Designing a minibinder against SecB

The starting design was a 73-residue minibinder against SecB, a protein-export chaperone from Alphaproteobacteria.

Target: MADDQNAQSENNEGGAAPQTPPQTPAEPPYQIIMQYVKDFSFENPGAPGIFTSGAAPQTAINLDVTSQPLGGRDIEVTLKIDAQAAVDGKAVYILELAYSAVVRVGNVPKEALNALVLVEVPRMLFPFAREIVSSTTRNGGYSSLLLAPFDFVQLYRRHMEQAQKAGGDAAVAQPEAADTAQA

Starting binder: QVDDVEVTPVDDDGDDAEVVLLDAEQDGNTLIMLLLVVDDDGEARYYTFILDINDDGEFVFDFLGVRIRYRRQ

Predicted complex (target, then binder):
């Protein structure tokens, strides 16, 4: 150690010991600083008539991931879910959920940052959003809408492929260079 | 790879609006679609729709300004 870390610099003898100060755990590639419902609405125009109709609604879900730099190493990552159930083309309920986390990013390459923001964080948030969707639709008087496990890796690959063909517009928000530039 | 799926803008005078199906995958009774939607102002958005395929294997409905028509092959 004496040599290198050199660090310092010099080429030298490979006998360097680990550096002091005391070993701290390596910084993780990211930390979830907080998570929260950012925005939420539920409308139930089918009630109460739908409950006596015997109809089974057709459901549709939209899932999206967005991000916004917050300064420093911090990014807000949002999992957005839109859900609609309809009978004969008329909505019986509409649900909109934005579920977010503030993520503090370690020193990672840009490629790893995109996967972190578009795959890892959304995957971690998904069970919380899934539970909110399930409980909300149940409290709306319907059979719970339980989102199936979702393959964010496959979604990420598809978005990146489409972005390449469309000129690369799907770039993830980057942390500001001054603070986590090294990241 | 998927059954017959068409997407169009919901009829609203939206000759200026555009919906493009970029990719679709069927996993059992679940249809997953990647869409590009361009509104009247030229703002483009990507959507990922996840839909349940019913027992009849056929449906038409509107979601987020997109009309979806599906028929099982």
């Amino acid at each position: 150690m004496a040599d290198d870390q050199n660090a310092q610099s010099e080429n030298n003898e490979g006998g360097a010991a680990p550096q002091t100060p005391p070993q701290t755990p390596a910084e993780p590639p990211y930390q979830i600083i907080m998570q929260y419902v950012k925005d939420f609405s539920f409308e139930n125009p089918g009630a109460p008539g739908i409950f006596t109709s015997g109809a089974a609604p057709q459901t549709a879900i939209n899932l999206d991931v967005t991000s916004q730099p917050l300064g420093g190493r911090d990014i807000e990552v949002t999992l957005k879910i839109d859900a609609q159930a309809a009978v004969d083309g008329k909505a019986v309920y509409i649900l909109e959920l934005a579920y977010s986390a503030v993520v503090r990013v370690g020193n990672v390459p840009k490629e790893a940052l995109n996967a972190l923001v578009l795959v890892e964080v959304p995957r971690m948030l998904f069970p919380f959003a899934r539970e909110i969707v399930s409980s909300t639709t149940r409290n709306g008087g319907y059979s719970s809408l339980l989102l199936a496990p979702f393959d964010f890796v496959q979604l990420y690959r598809r978005h990146m492929e489409q972005a390449q063909k469309a000129g690369g517009d799907a770039a993830v928000a980057q942390p500001e260079a001054a603070d986590t530039a090294q990241a | 790879q998927v059954d017959d799926v068409e997407v169009t803008p919901v009829d609203d005078d939206g000759d200026d609006a555009e919906v493009v199906l970029l990719d679709a995958e069927q996993d059992g009774n679940t249809l997953i679609m990647l869409l590009l939607v361009v509104d009247d102002d030229g703002e483009a958005r990507y959507y990922t729709f996840i839909l349940d395929i019913n027992d009849d294997g056929e449906f038409v409905f509107d979601f987020l300004g997109v009309r979806i028509r599906y028929r099982r092959q």

The binder's fourth strand paired with the SecB strand carrying Ile61 and Leu63. Its fifth lay over SecB's Ala60, Asp82 and Gln84, while its second and third faced the helix bearing Arg158. All structures and outcomes here were computed by comparing predicted interfaces, and none was measured. Each candidate was compared with the baseline, the best design so far.

1. The first candidate had methionine in place of Phe63, which covered SecB's Ala60 to Asn62, Asp82 and Gln84, and isoleucine in place of Leu64, which touched SecB's Asn62 and Asp82. Together they probably impaired binding. Met63 traded Asn62 for Ala83, and Ile64 lost Asp82, so either may have fitted less well.

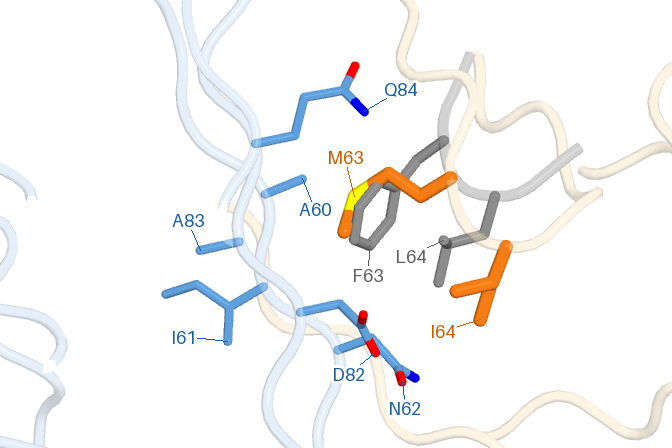
Methionine at 63 and isoleucine at 64 near SecB's Asn62 and Asp82, with old side chains gray, new ones orange and target residues blue. Throughout, dashed lines are the polar contacts of just the one model drawn; a bond that most other predictions lack is treated as absent in the text.

2. Glutamate went in place of Asp23, salt-bridged to SecB's Arg158, and methionine in place of Phe61, which rested on SecB's Gln58 and Ala60. In silico, this looked like an upgrade, and it became the baseline. Glu23 kept the bridge, despite nearing SecB's like-charged Glu161. Met61 touched Ala60 and Gln84, perhaps helped by its flexibility.

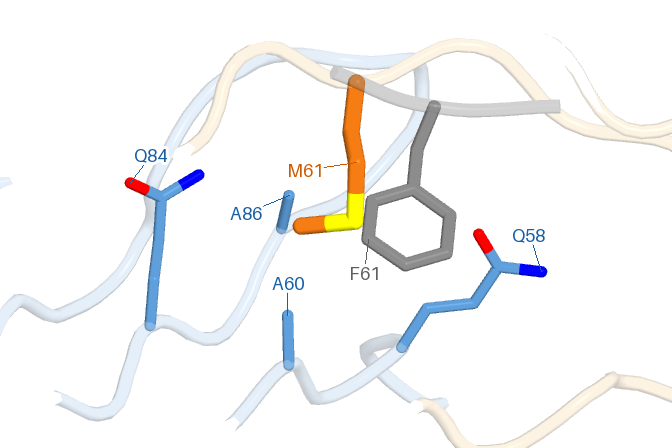
Methionine in place of Phe61, with SecB's Gln58, Ala60 and Gln84.

3. Glutamine went in place of Arg45, which grazed SecB's Asp64, and histidine in place of Tyr47, which leaned on SecB's Asn62. In a word, the prediction was neutral. Gln45 made no lasting contact and His47 only brushed Asn62, suggesting that the old contacts mattered little.

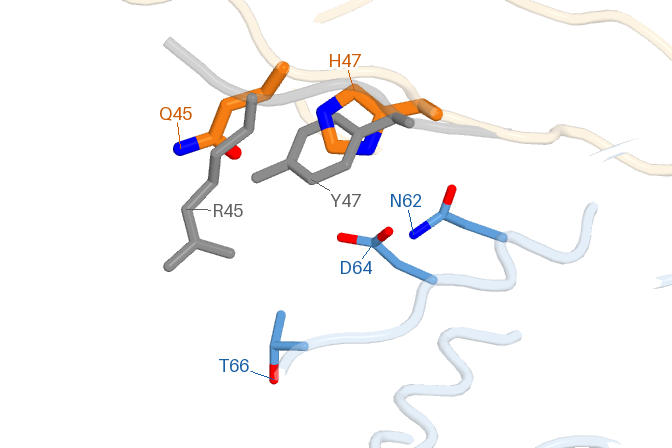
Glutamine at 45 and histidine at 47, with SecB's Asn62 and Asp64.

4. Serine went in place of Asn54, beside SecB's Gln58, and asparagine in place of Leu64, against SecB's Asn62 and Asp82. The pair probably weakened binding. Ser54 lost contact, while Asn64 hydrogen-bonded to Asp82 but left Asn62. An exposed hydrogen bond, competing with water, may not have repaid the lost packing.

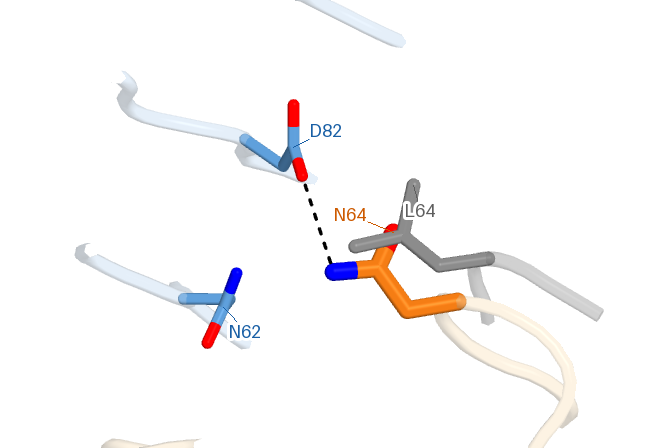
Asparagine in place of Leu64, with SecB's Asn62 and Asp82.

5. Leucine went in place of Glu25, another salt-bridge partner of SecB's Arg158. Computationally, it looked like a wash. Leu25 made no stable contact, and the binder's Tyr46 left SecB's His159. The bridge seemed dispensable, perhaps because Glu23 still served the arginine.

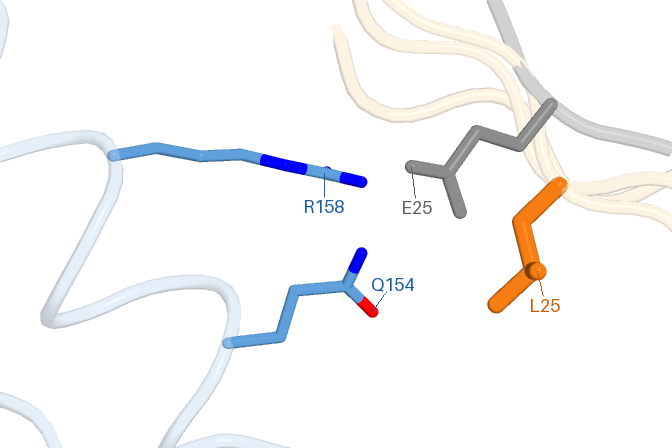
Leucine in place of Glu25, with SecB's Gln154 and Arg158.

6. Phenylalanine went in place of Leu34, which met SecB's Arg158, His159 and Gln162, and isoleucine in place of Ala44, which had no regular partner. The predicted verdict was better, and both changes were kept. Phe34 touched only Arg158 in this model, and Ile44 stayed clear of SecB, so the contacts did not explain the gain.

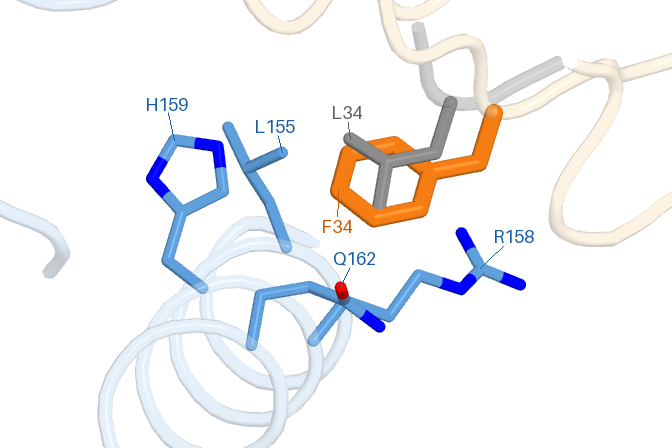
Phenylalanine in place of Leu34, with SecB's Arg158, His159 and Gln162.

7. Alanine went in place of Leu22, which rested on SecB's Gln162, and leucine in place of Phe63, which spanned SecB's Ala60 to Asn62 and Asp82 to Gln84. Binding probably suffered. Ala22 hardly reached Gln162, and Leu63 gave up Ala83 and Gln84. Either loss of bulk could have outweighed a new backbone bond between the binder's Val60 and SecB's Gly89.

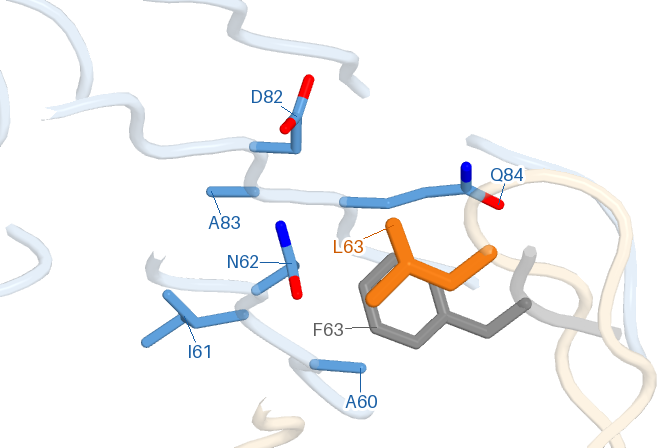
Leucine in place of Phe63, with SecB's Ala60 to Asn62 and Asp82 to Gln84.

8. Tyrosine went in place of Phe49 and alanine in place of Leu64. Both old residues touched SecB's Asn62, and Leu64 also met Asp82. In silico, this looked like a severe downgrade. The binder could not be placed reliably, leaving no contacts to show whether the added hydroxyl, the shortened side chain or both were responsible.

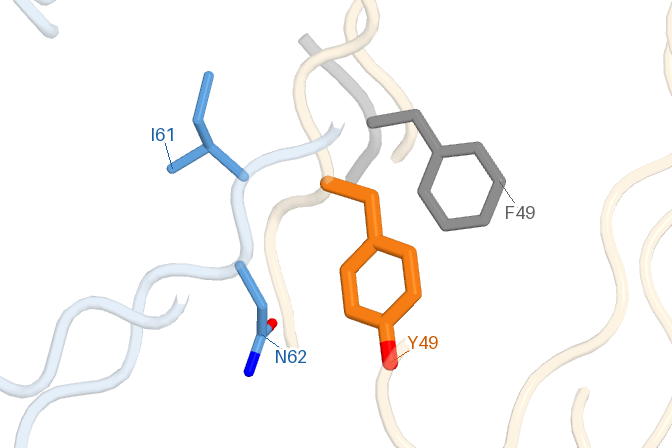
Tyrosine in place of Phe49, with SecB's Ile61 and Asn62.

9. Histidine alone went in place of Phe63, the ring lying across the SecB strands bearing Ala60 and Asp82. The prediction, in a word, was worse. His63 hydrogen-bonded to SecB's Gln84 and the Asp82 backbone but lost Ile61 and Asn62. As methionine and leucine had hinted, this patch seemed to prefer a broad, nonpolar ring.

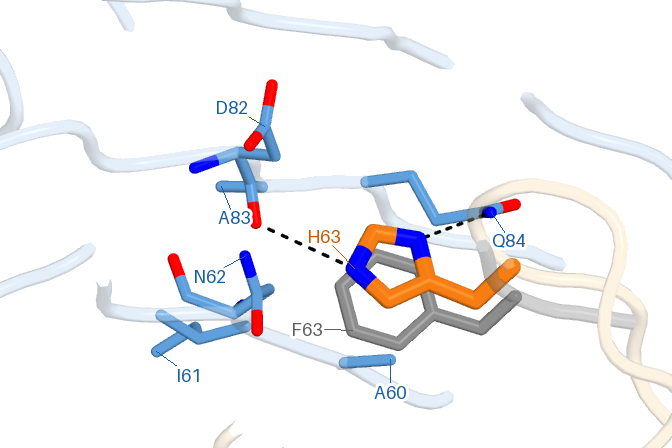
Histidine in place of Phe63, with SecB's Ile61, Asn62, Asp82 and Gln84.

10. Phenylalanine returned in place of Met61, which touched SecB's Ala60 and Gln84. This probably impaired binding. The ring reached only Ala60, and the binder's Asp52 lost its bond to SecB's Gln58. The isolated reversal suggested that methionine's reach had contributed to the second candidate's gain.

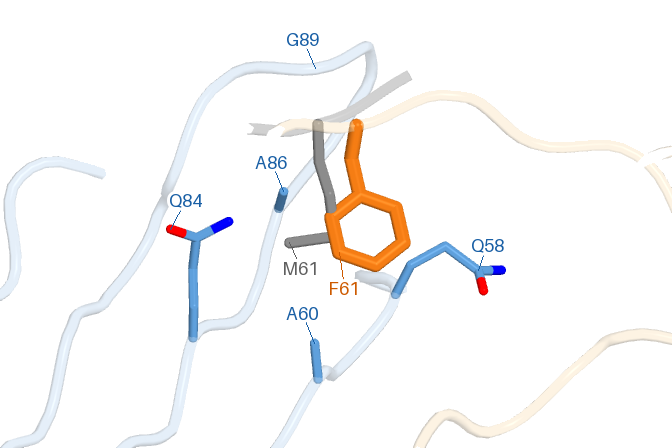
Phenylalanine in place of Met61, with SecB's Ala60 and Gln84.

11. Proline went in place of Asp52, which made backbone hydrogen bonds with SecB's Gln58 and Thr59. The modelled result was a steep downgrade. The binder shifted pose, with Pro52 against SecB's Ala56, Pro57 and Gln58. Proline has no amide hydrogen and constrains the backbone, so it likely disrupted the strand pairing.

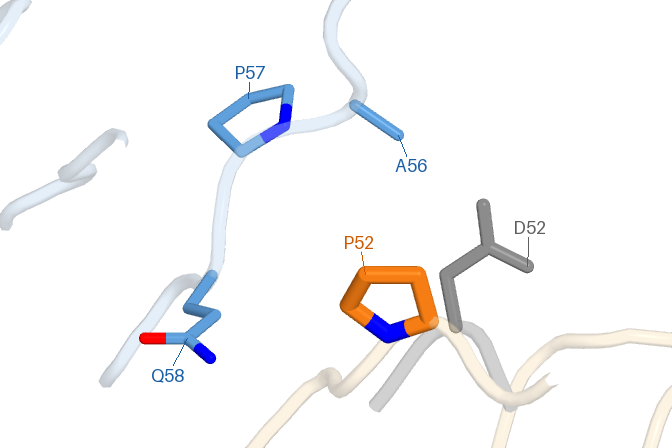
Proline in place of Asp52, with the old binder overlaid on the new pose beside SecB's Ala56, Pro57 and Gln58.

12. Threonine went in place of the same Asp52, bonded to SecB's Gln58 and Thr59. The computed outcome was neutral. Thr52 lost the Gln58 bond but stayed paired with Thr59, suggesting that the backbone mattered more than the charge.

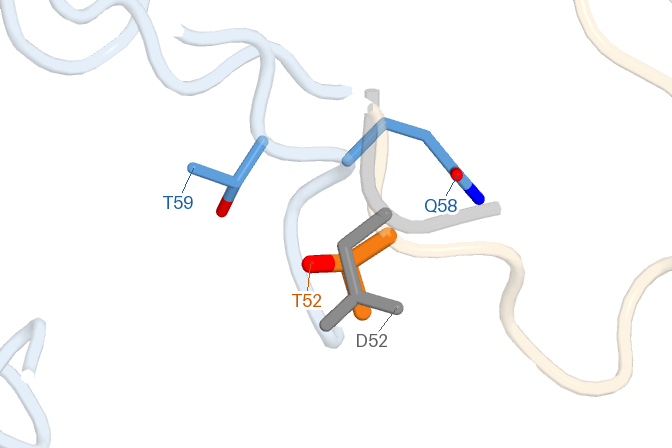
Threonine in place of Asp52, with SecB's Gln58 and Thr59.

13. Phenylalanine went in place of Ile50, which paired with SecB's Ile61 and touched Phe150, and isoleucine in place of Phe59, which lay on SecB's Gln58. These probably made no difference to binding. Phe50 kept both interactions, so either hydrophobic residue seemed acceptable. Ile59 only skimmed Gln58, though new hydrogen bonds nearby may have compensated.

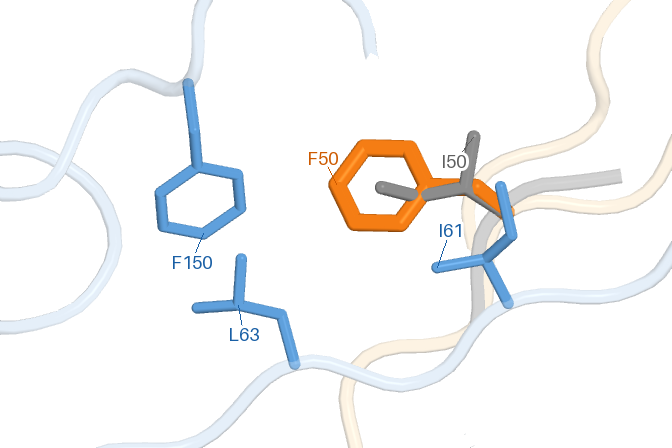
Phenylalanine in place of Ile50, with SecB's Ile61 and Phe150.

14. Alanine went in place of Thr48, which bonded through its backbone to SecB's Asn62 and Leu63 and touched Phe150. Tyrosine went in place of Phe59, against SecB's Gln58. In silico, the candidate looked like a downgrade. Tyr59 added a hydrogen bond to Gln58, while Ala48 kept its bonds but lost Phe150. That lost packing was the likelier cause, though neither change was tested alone.

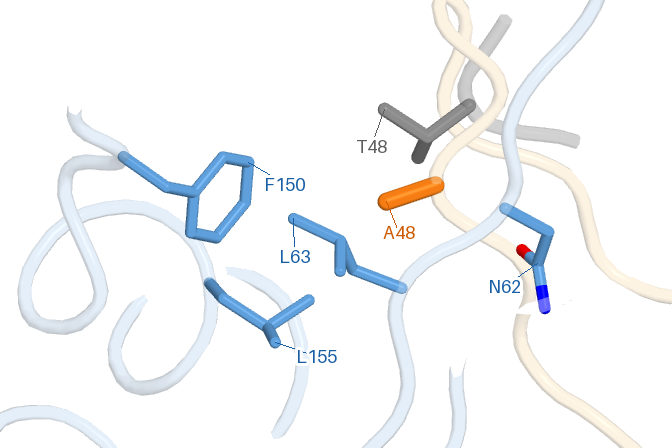
Alanine in place of Thr48, with SecB's Asn62, Leu63 and Phe150.

15. Glutamate went in place of Phe34, against SecB's Arg158, and leucine in place of Met61, against SecB's Ala60 and Gln84. Predicted binding was, in a word, worse. Glu34 gained a salt bridge to Arg158, but Leu61 merely grazed its neighbours. Leucine's shorter reach or the loss of the ring at 34 may have outweighed the bridge.

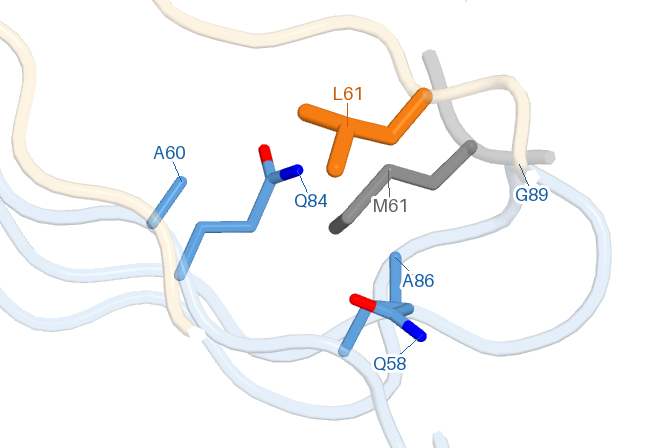
Leucine in place of Met61, with SecB's Gln58, Ala60 and Gln84.

16. Valine went in place of Ile53, which brushed SecB's Gln58, and aspartate in place of Asn54, hydrogen-bonded to SecB's Ala56 and Gln58. Binding was probably unaffected. Val53 still brushed Gln58, Asp54 lost contact, and the binder's Asp52 unpaired from SecB's Thr59. This edge seemed to tolerate some fraying, which pointed to Leu64 as the fourth candidate's likelier loss.

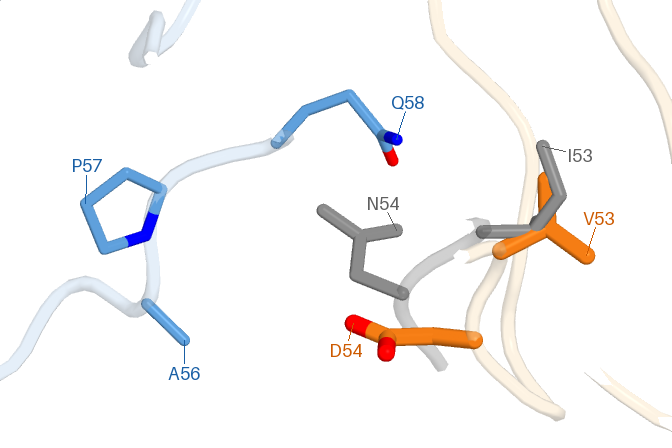
Valine at 53 and aspartate at 54, with SecB's Ala56, Pro57 and Gln58.

17. Glutamate went in place of Ile32, which had no consistent contact with SecB. In silico, it looked like an upgrade, and it was kept. Glu32 formed a salt bridge with SecB's Arg158, and the binder's Glu23 packed against that arginine too. Unlike Glu34, it added a charge partner without giving up an interface side chain, which may explain the gain.

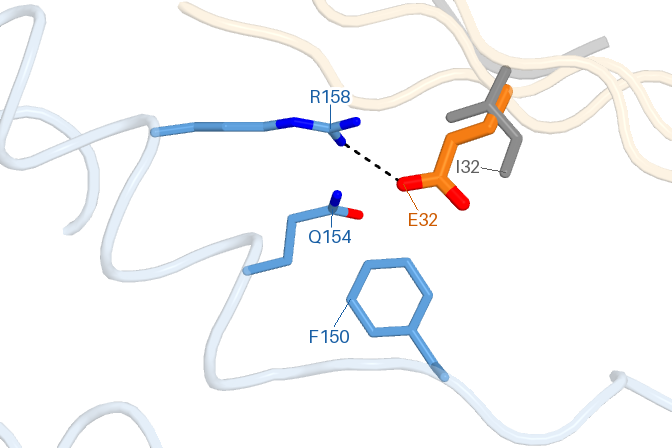
Glutamate in place of Ile32, with SecB's Phe150, Gln154 and Arg158.

That candidate was the best overall, carrying Glu23, Glu32, Phe34, Ile44 and Met61. Its interface was predicted with confidence and ranked far above the starting one.

Final binder: QVDDVEVTPVDDDGDDAEVVLLEAEQDGNTLEMFLLVVDDDGEIRYYTFILDINDDGEFVMDFLGVRIRYRRQ

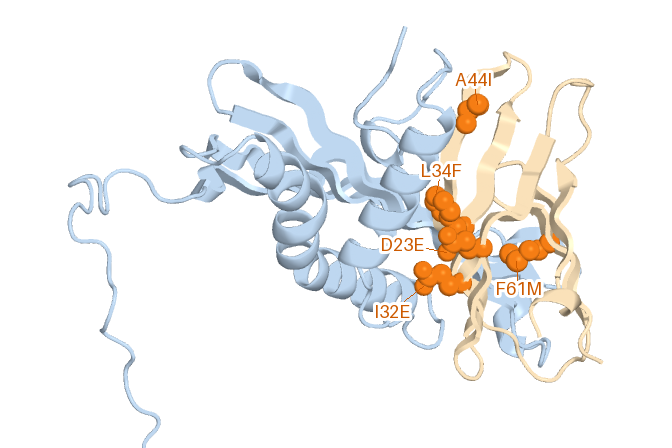
The final complex, with SecB pale blue, the binder pale orange and side chains that differ from the start as orange spheres.

The predictions favored a binder that paired with SecB's strand through positions 48, 50 and 52, with threonine at 48 and a hydrophobic residue at 50 against SecB's Phe150. Over SecB's Ala60 and Gln84, they favored flexible methionine at 61 and phenylalanine at 63. Leucine at 64 appeared worth keeping, though it was never changed alone. Around SecB's Arg158, they favored glutamate at 32, alongside an acid at 23 and a bulky nonpolar residue at 34, the last two on less direct evidence. They argued against proline at 52, combining tyrosine at 49 with alanine at 64, and trading established packing for new polar contacts.